Mutating a minibinder against an adenine-specific DNA methyltransferase

A leucine on a strand of the target, an adenine-specific DNA methyltransferase, lay at the centre of the binding site, where a helix and a strand of a 63-residue minibinder met. All structures and effects described here came from computation, not from experiment.

Target sequence: MNMLFHDATGAVIKKGDTIREPKHTKGGVLETFDVVLANPPFSIKNWGMDEAKADDYGRFVYGIPPKSYGDLAFVEHMIASLNSKGRMATVLPHGVLFRGSSEGKIRTAILKDDLIEAVIGLPQNIFYGTGIPAAILVINKDKSEDRKGKVLFIYASQGFVKDGNKNKLRDEDIEKIVSTFDAFESVEKYAEVVSLEDIENNDYNLNISRYVDTTEEEEEVDIDKVIGEIRDINVRLSENEDKLNGFLRELGFGEI

Starting binder: QDLPDLTPEEEKEAFALFRFLAKLAIPRDGLSDEEAFAKNKVLKMVPPPSSDGRIYMKSFVNQ

In silico complex, binder last:
């Protein structure tokens, strides 16, 4: 059995084109939920923009995403699928956080409704089939009083281990993210609680590097190690050239 | 079914992802993860592979 479905006792399972033909409806009205959890496909071009412009479900109230990036269409569908106190967490490609034009307008409108509770930057290369940088967007229609008018930014991009050709989140990496979110407090070089006023002053940009200072990690490049690696490569190259030239000379060819 | 099966490793990673997302979106209030999940009407959405150039989502509702 697929472990993704181990909680499926009494579950309703449907497959479909979420944007063009939503499957969770009752009497032509979109069904609502306490919680929505999602990992949608990234940056879909043929996502149903024309159908969204004529949407009968009241989903695209924050605007119509661009033809080339349908990510926010799934976000708007998820928001519309929340009841009045609903919450959601979804994986998104990082570019949704900062691209302008229609995406910027949609993001701004969502922020002005005070729906975004947290933005979590994930390590690169942790999902099958994509190397595109990703983030988690946490939305809450019923923020606690101490969280209203604020967004928590978490820079979790360095919290991983290498696992072959990919990266992996350890249980302790996940626990650090979750405990930081539960505390909803700034943590030096890791997390920042930011007011909507400050986000407005940043042009409603949700790029985590605008709010969380991580510059010291970029200054830790070991120049001597990199130089040594280059010298080792050059030695190996020279040795291989000598071997090749020796072989070519034995065969009567010119050297390289 | 309409999708190739995930490897055991891919299934484990997908399960871990949704368990992680649940810790962010589902109020726990001292409950276990399972108890908190059961108290909420939850929609899970995963991306199946496309078979006709459109993106189909598989969705699960606990009830």
């Amino acid at each position: 059995m697929n472990m993704l479905f181990h909680d499926a006792t009494g579950a309703v399972i449907k497959k479909g084109d979420t944007i063009r033909e939503p499957k969770h409806t009752k009497g032509g009205v979109l069904e609502t939920f306490d919680v929505v959890l999602a990992n949608p496909p990234f940056s879909i071009k043929n996502w149903g923009m024309d159908e969204a412009k004529a949407d009968d479900y009241g989903r695209f109230v924050y605007g119509i995403p661009p033809k080339s990036y349908g990510d926010l269409a799934f976000v708007e569908h998820m928001i519309a699928s929340l009841n009045s106190k609903g919450r959601m967490a979804t994986v998104l490609p990082h570019g949704v956080l900062f691209r302008g034009s229609s995406e910027g307008k949609i993001r701004t409108a969502i922020l002005k409704d005070d729906l975004i509770e947290a933005v979590i930057g994930l390590p690169q290369n942790i999902f099958y089939g994509t190397g595109i940088p990703a983030a988690i967007l946490v939305i809450n229609k019923d923020k606690s009083e101490d969280r209203k008018g604020k967004v928590l930014f978490i820079y979790a991009s360095q919290g991983f281990v290498k696992d072959g050709n990919k990266n992996k989140l350890r249980d302790e990496d996940i626990e650090k993210i979750v405990s930081t979110f539960d505390a909803f407090e700034s943590v030096e070089k890791y997390a920042e609680v930011v007011s909507l006023e400050d986000i407005e002053n940043n042009d409603y940009n949700l790029n985590i590097s605008r709010y969380v200072d991580t510059t010291e990690e970029e200054e830790e490049v070991d120049i001597d190690k990199v130089i040594g690696e280059i010298r080792d490569i050059n030695v190996r190259l020279s040795e291989n050239e000598d071997k090749l030239n020796g072989f070519l000379r034995e065969l009567g060819f010119g050297e390289i | 079914q309409d999708l190739p099966d995930l490897t055991p490793e891919e299934e484990k990673e997908a399960f871990a992802l949704f368990r992680f997302l649940a810790k962010l979106a589902i109020p726990r209030d001292g409950l276990s993860d399972e108890e908190a999940f059961a108290k909420n009407k939850v929609l899970k959405m995963v991306p199946p592979p496309s078979s006709d150039g459109r993106i189909y989502m598989k969705s699960f509702v606990n009830q």

That leucine, target L37, touched F18 and L21 of the binder's first helix. Binder residues 41 to 45 paired with the target backbone from D34 to N39, and a second binder strand, residues 57 to 61, ran along target V12 to G16. Each candidate was made from the best design so far, called the parent, and compared with it.

The first candidate, F15->S/F37->K, replaced helical phenylalanines that grazed target L4 and D7, respectively. Computed binding went down sharply. Neither new residue held a contact, the binder shifted, and its N40 left target D34 and V35. The faint original contacts hardly explained this, so the rings may have supported the binder's own fold.

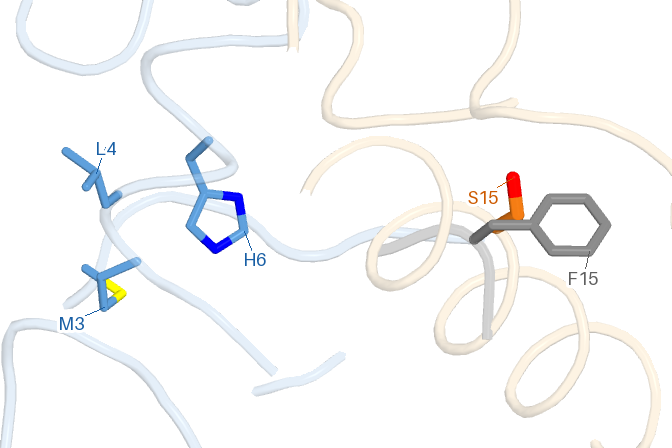
F15->S near target M3, L4 and H6, with the old side chain gray, the new one orange and target residues blue. Only one of the repeated predictions is pictured each time, with dashes for its possible hydrogen bonds; the text counts only contacts that most of the models share.

L43->V/M57->W altered both strands, where L43 touched target H24, F33 and V36, and M57 touched target P40, P41 and F74. Predicted binding was essentially unchanged, and the parent stayed. V43 lost target H24, while W57 gave up target P41 but reached M78 and hydrogen-bonded to T18. Backbone pairing survived, which probably made these hydrophobic exchanges tolerable.

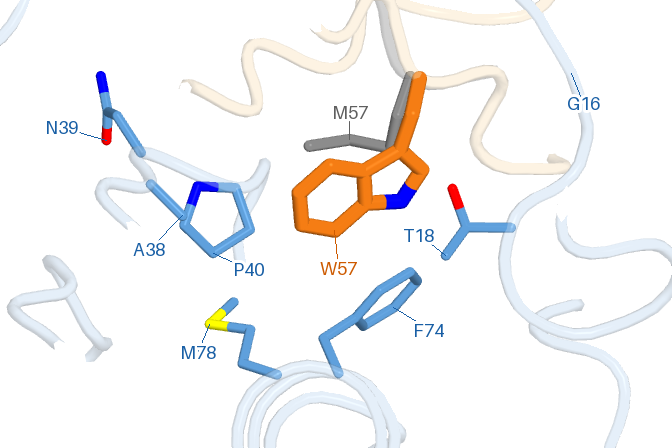
M57->W among target T18, P40, F74 and M78.

In V42->I/K58->Q/F60->W, the original valine lay against target V35 and L37, the lysine against target I13, and the phenylalanine against target F5 and I13. The combination was computed to be unfavorable. The binder took a different pose, with Q58 pairing with target D34 and V35, formerly partners of binder K41. No single mutation could be blamed for the rearrangement.

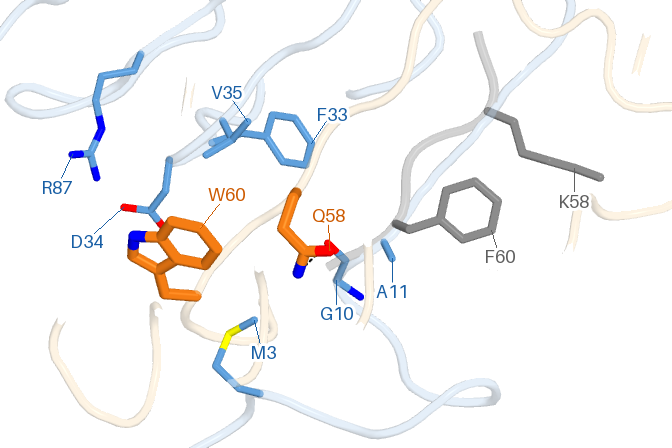
F60->W and K58->Q near target M3, D34 and V35, with the old binder laid onto the new pose.

E11->W/P27->A changed a helical glutamate with no lasting contact and a loop proline resting on target R87. No real change in affinity was expected. W11 found no partner and A27 only brushed target R87, suggesting that the proline's contact contributed little.

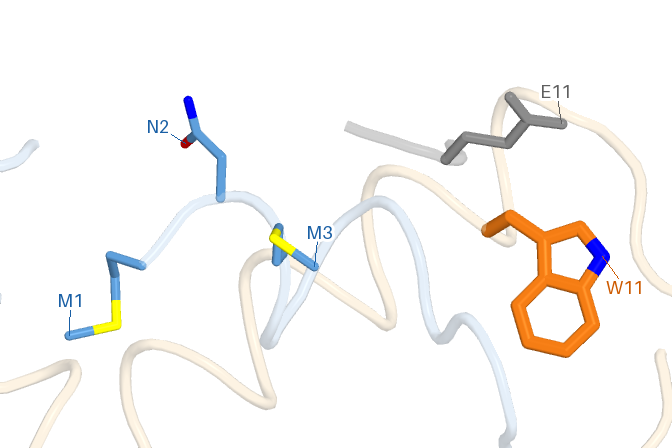
E11->W beside target M1, N2 and M3.

L21->A/A25->R fell on the first helix, where L21 nestled among target L37, A89 and I136, and A25 met target M88. The pair was predicted to diminish binding greatly. A21 scarcely reached target L37, and binder L24 lost target I120 and I136. A backbone hydrogen bond between R25 and target R87 apparently could not repay the lost hydrophobic packing.

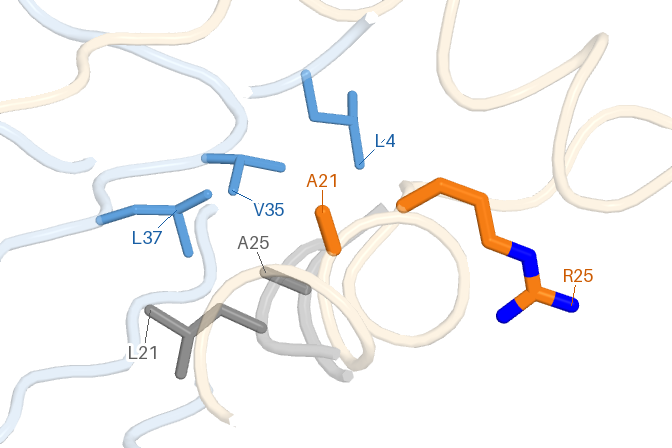
A25->R and L21->A near target L4, V35 and L37, with the old binder laid onto the new pose.

L21->Y/G53->N replaced the same leucine and a loop glycine that had no steady contact. Computed binding went up, and this candidate became the parent. Y21 kept the leucine's contacts and added a hydrogen bond to target N39, while N53 made no steady contact. The tyrosine plausibly suited a nonpolar pocket with a polar rim, although the two mutations were not separated.

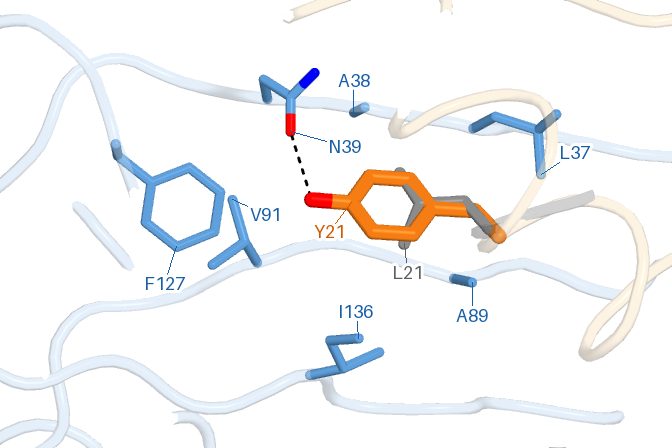
L21->Y among target L37, N39, A89 and I136.

Next came F37->M/Q63->G. In the new parent, F37 leaned on target L4 and the terminal Q63 skimmed target V12. The result was a large predicted loss. Both contacts vanished and the binder shifted, perhaps because its second helix was less well anchored.

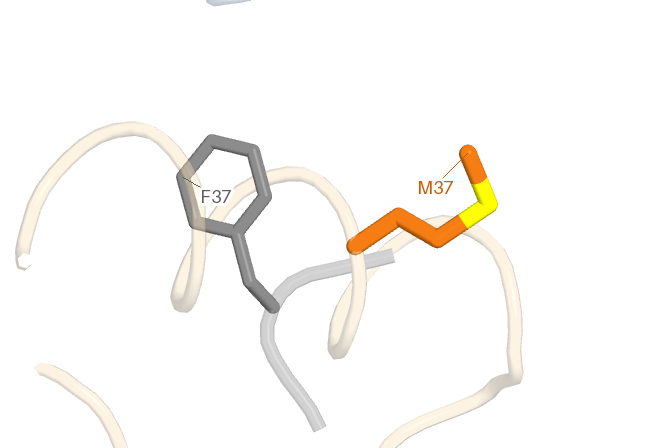
F37->M, with the old binder laid onto the new pose and no target residue close enough to draw.

E13->Y/K23->L removed two charges from the first helix. E13 had formed a salt bridge with target K166 and touched target Y128, while K23 lay on target V178. The mutations were expected to reduce affinity severely. The binder could not be placed reliably, so its new contacts were unknown, and loss of the salt bridge was only a possible cause.

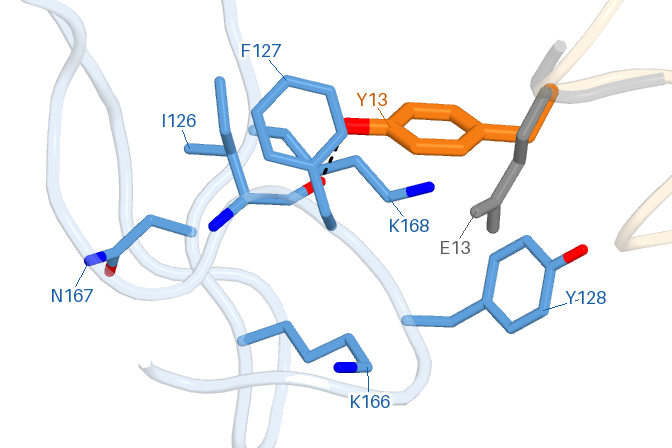
E13->Y near target F127, Y128 and K166.

E11->S/M57->F/K58->S changed a glutamate grazing target F5, the methionine on target P40, P41 and F74, and a lysine on target I13 and K15. Computed binding fell steeply. In a different pose, F57 met target H24, F33, V36 and S81, and S58 paired with target D34 and V35. As with Q58 earlier, the second strand had moved, hinting that K58 helped hold it in place.

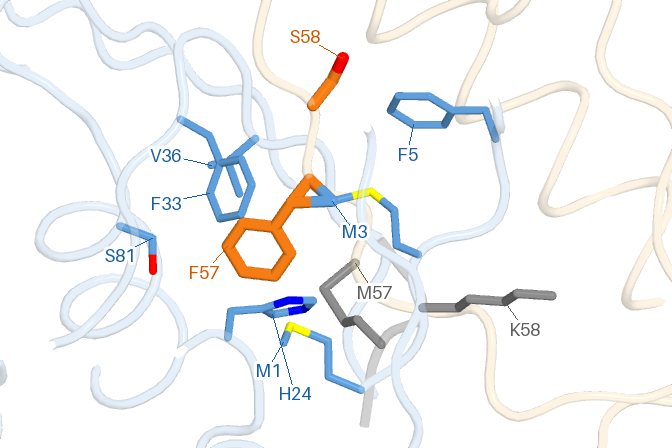
M57->F and K58->S near target F5, H24, F33 and V36, with the old binder laid onto the new pose.

In F37->D/V61->L, the phenylalanine had rested on target L4, and the valine had paired with target V12 and touched target F33. This was computed to be highly unfavorable. The binder docked differently, leaving D37 without a partner and L61 far away on target Y128. Either a charge at a nonpolar contact or a longer strand residue might have upset the arrangement.

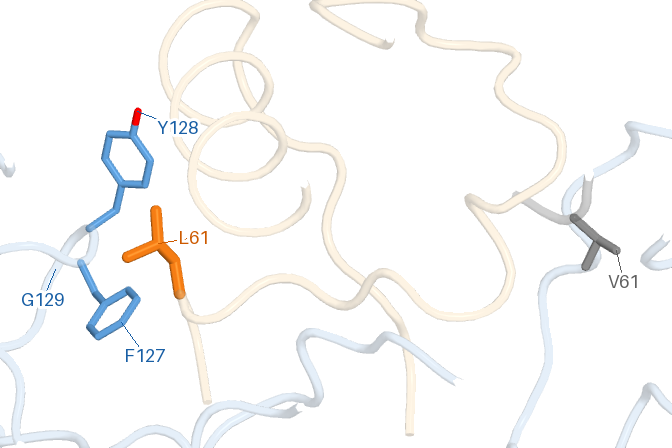
V61->L near target F127, Y128 and G129, with the old binder laid onto the new pose.

E11->Q/A25->L replaced the glutamate near target F5 and the alanine on target M88. It was predicted to diminish binding. L25 spread over target R87, M88 and A89, but binder Y21 lost its hydrogen bond to target N39. The extra bulk probably nudged the helix, showing how local contacts can come at a neighbor's expense.

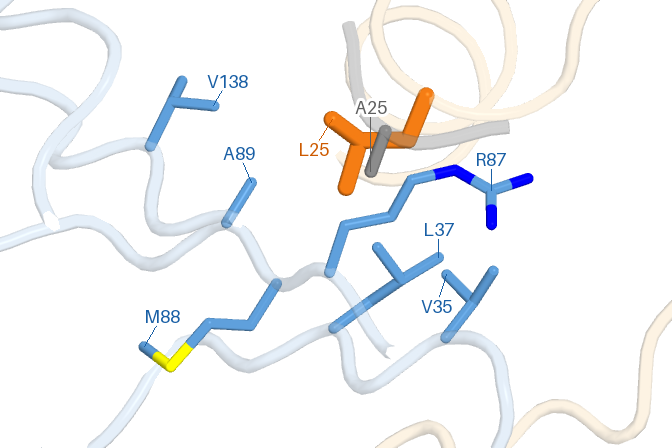
A25->L against target R87, M88 and A89.

N40->T/K44->M/I55->P involved an asparagine on target D34 and V35, a strand lysine on target L37 and a loop isoleucine on target I44. Computed binding held about level, and the mutations were not kept. T40 retained its partners, M44 added target F5, and P55 met target D17, W47 and F74, with a backbone hydrogen bond to target T18. Losses elsewhere, including binder M45's contact with T18, may have offset these additions.

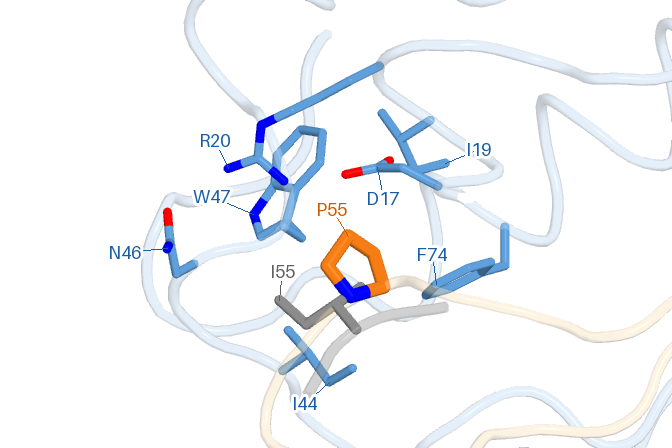
I55->P near target D17, I44, W47 and F74.

Y21->T/A25->Y moved the aromatic ring one helical turn, from the pocket at target L37 and N39 to the position facing target M88. A large predicted loss followed. T21 kept target A89 and I136 but lost L37 and N39, while Y25 covered target R87 to A89 and V138. Bulk at position 25 again seemed no substitute for filling the pocket.

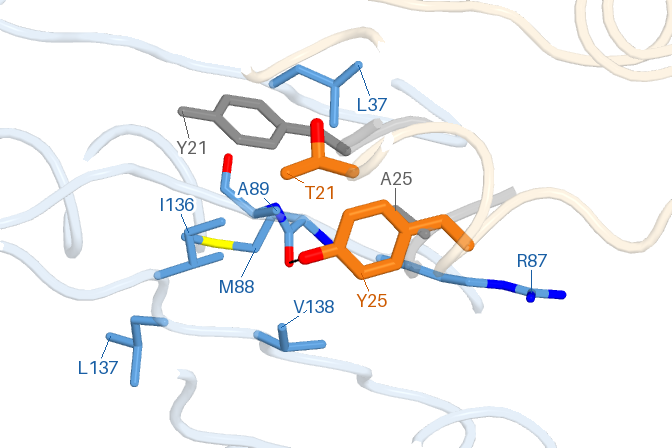
A25->Y and Y21->T among target L37, R87, M88, A89 and I136.

In F15->Y/M45->P, the phenylalanine had touched target F5, and the methionine had touched target T18 and A38 while pairing with the backbone of target L37 and N39. The pair was expected to reduce affinity markedly. Neither new residue held a contact, and the binder shifted. Proline lacks an amide hydrogen, so broken strand pairing was a likely cause.

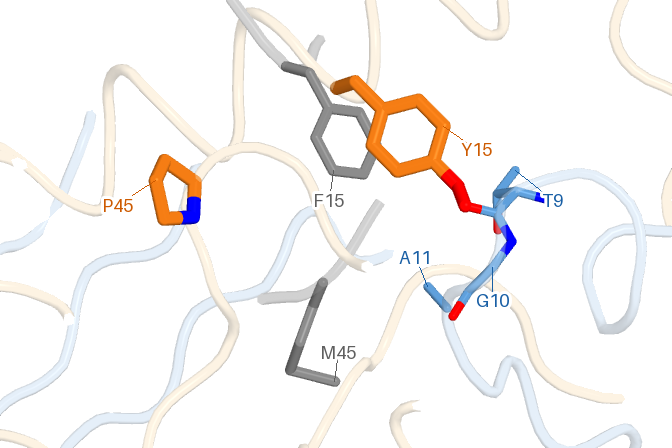
M45->P and F15->Y near target T9, G10 and A11, with the old binder laid onto the new pose.

F20->L/K23->L/P27->D changed a ring seated among target I136, L169, I174, I177 and V178, the lysine on target V178 and the proline on target R87. Computed binding dropped far below the parent's. The pose shifted and L20 no longer reached target L169 or V178, while L23 kept its contact and D27 nearly lost its own. Leucine was probably too small for this broad hydrophobic patch, though the other mutations may have contributed.

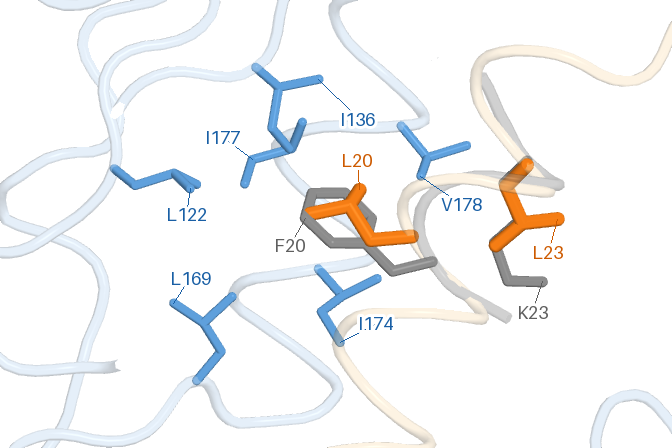
F20->L and K23->L near target I136, L169, I174, I177 and V178.

Y21->L/P48->I/F60->W replaced the tyrosine bonded to target N39, a loop proline with no steady contact, and a phenylalanine then touching target A8 and I13. It was predicted to boost binding and became the parent. L21 sat among target L37, A89 and I136, binder L17 regained target N39 and V91, I48 reached target K15, and W60 lay on target I13. The tyrosine's hydrogen bond was evidently dispensable here. Better packing may have explained the gain, but no mutation was tested alone.

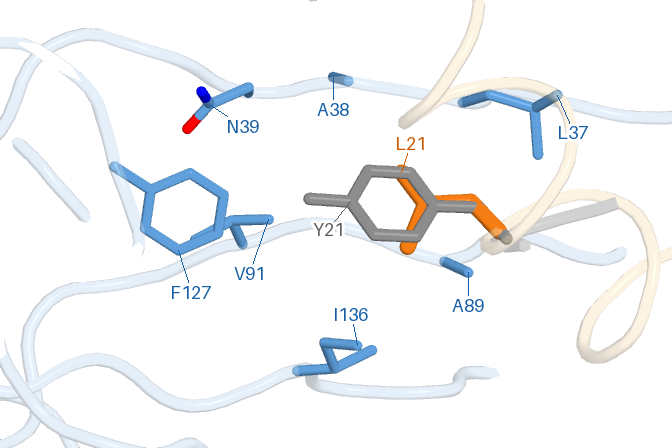
Y21->L among target L37, N39, A89, V91 and I136.

F37->L/K44->M altered residues resting on target F5 and L37, respectively. The effect on binding was computed to be about neutral, so the parent stayed. The new leucine touched target L4 and F5, and M44 touched target F5 and L37. Position 37 apparently did not need a ring if its nonpolar contact survived.

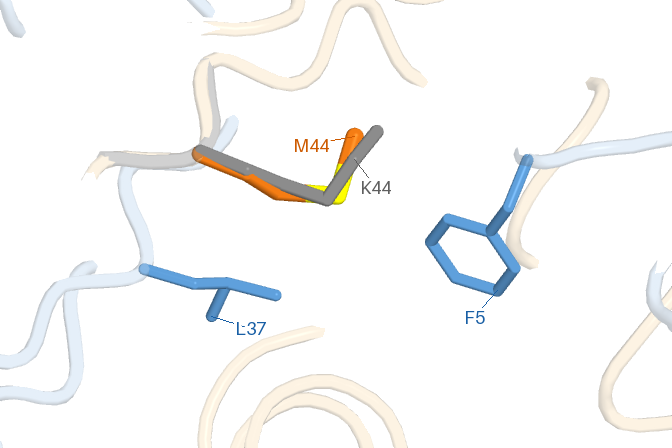
K44->M beside target F5 and L37.

F37->Y/M57->G added a hydroxyl to the ring on target F5 and removed the side chain lying on target P40, P41 and F74. Predicted binding went down drastically. The binder settled in another pose, with Y37 free of steady contact and G57 just skirting target F33, V35 and V36. Glycine offers little packing and favors strands poorly, so it probably loosened the second strand.

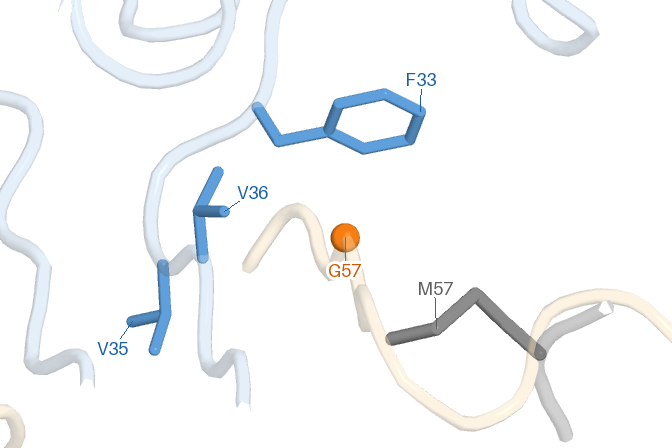
M57->G near target F33, V35 and V36, with the old binder laid onto the new pose.

The best design was the Y21->L/P48->I/F60->W candidate. With position 21 back to leucine, it differed from the start by P48->I/G53->N/F60->W, and it showed a large predicted gain over that design. In its confidently modelled interface, N53 hydrogen-bonded to target N46 and binder R54 formed a salt bridge with target D17.

Final binder: QDLPDLTPEEEKEAFALFRFLAKLAIPRDGLSDEEAFAKNKVLKMVPIPSSDNRIYMKSWVNQ

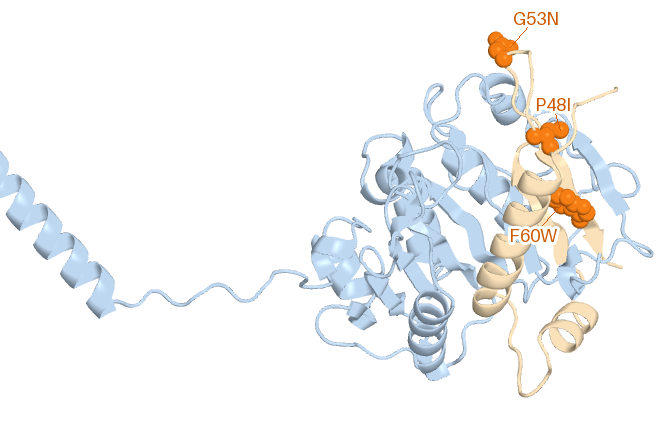
The final complex, with the target pale blue, the binder pale orange and side chains that differ from the start as orange spheres.

The predictions favored a hydrophobic helix face, with F20 in the patch around target I174, leucine or tyrosine at position 21 against target L37, L17 and L24 alongside, and a small alanine at 25. They also favored two backbone-paired strands, with leucine or valine at 43, M45, a large hydrophobic residue at 57, K58 and V61. Around this core, the best design kept E13 opposite target K166 and a nonpolar contact at 37, where phenylalanine or leucine served, and it carried I48, N53 and W60 as a set.

The changes to avoid were inferred from combined mutations. Predicted losses accompanied smaller side chains at binder position 20, alanine or threonine at 21, bulk at 25, charged or polar groups at 37, proline at 45, glycine at 57, and replacement of E13, F15, K23 or K58. Even hydrophobic replacements, methionine at 37 and phenylalanine at 57, appeared in candidates that lost their pose, so the predictions favored side chains that filled their sites while leaving the helix and both strands in place.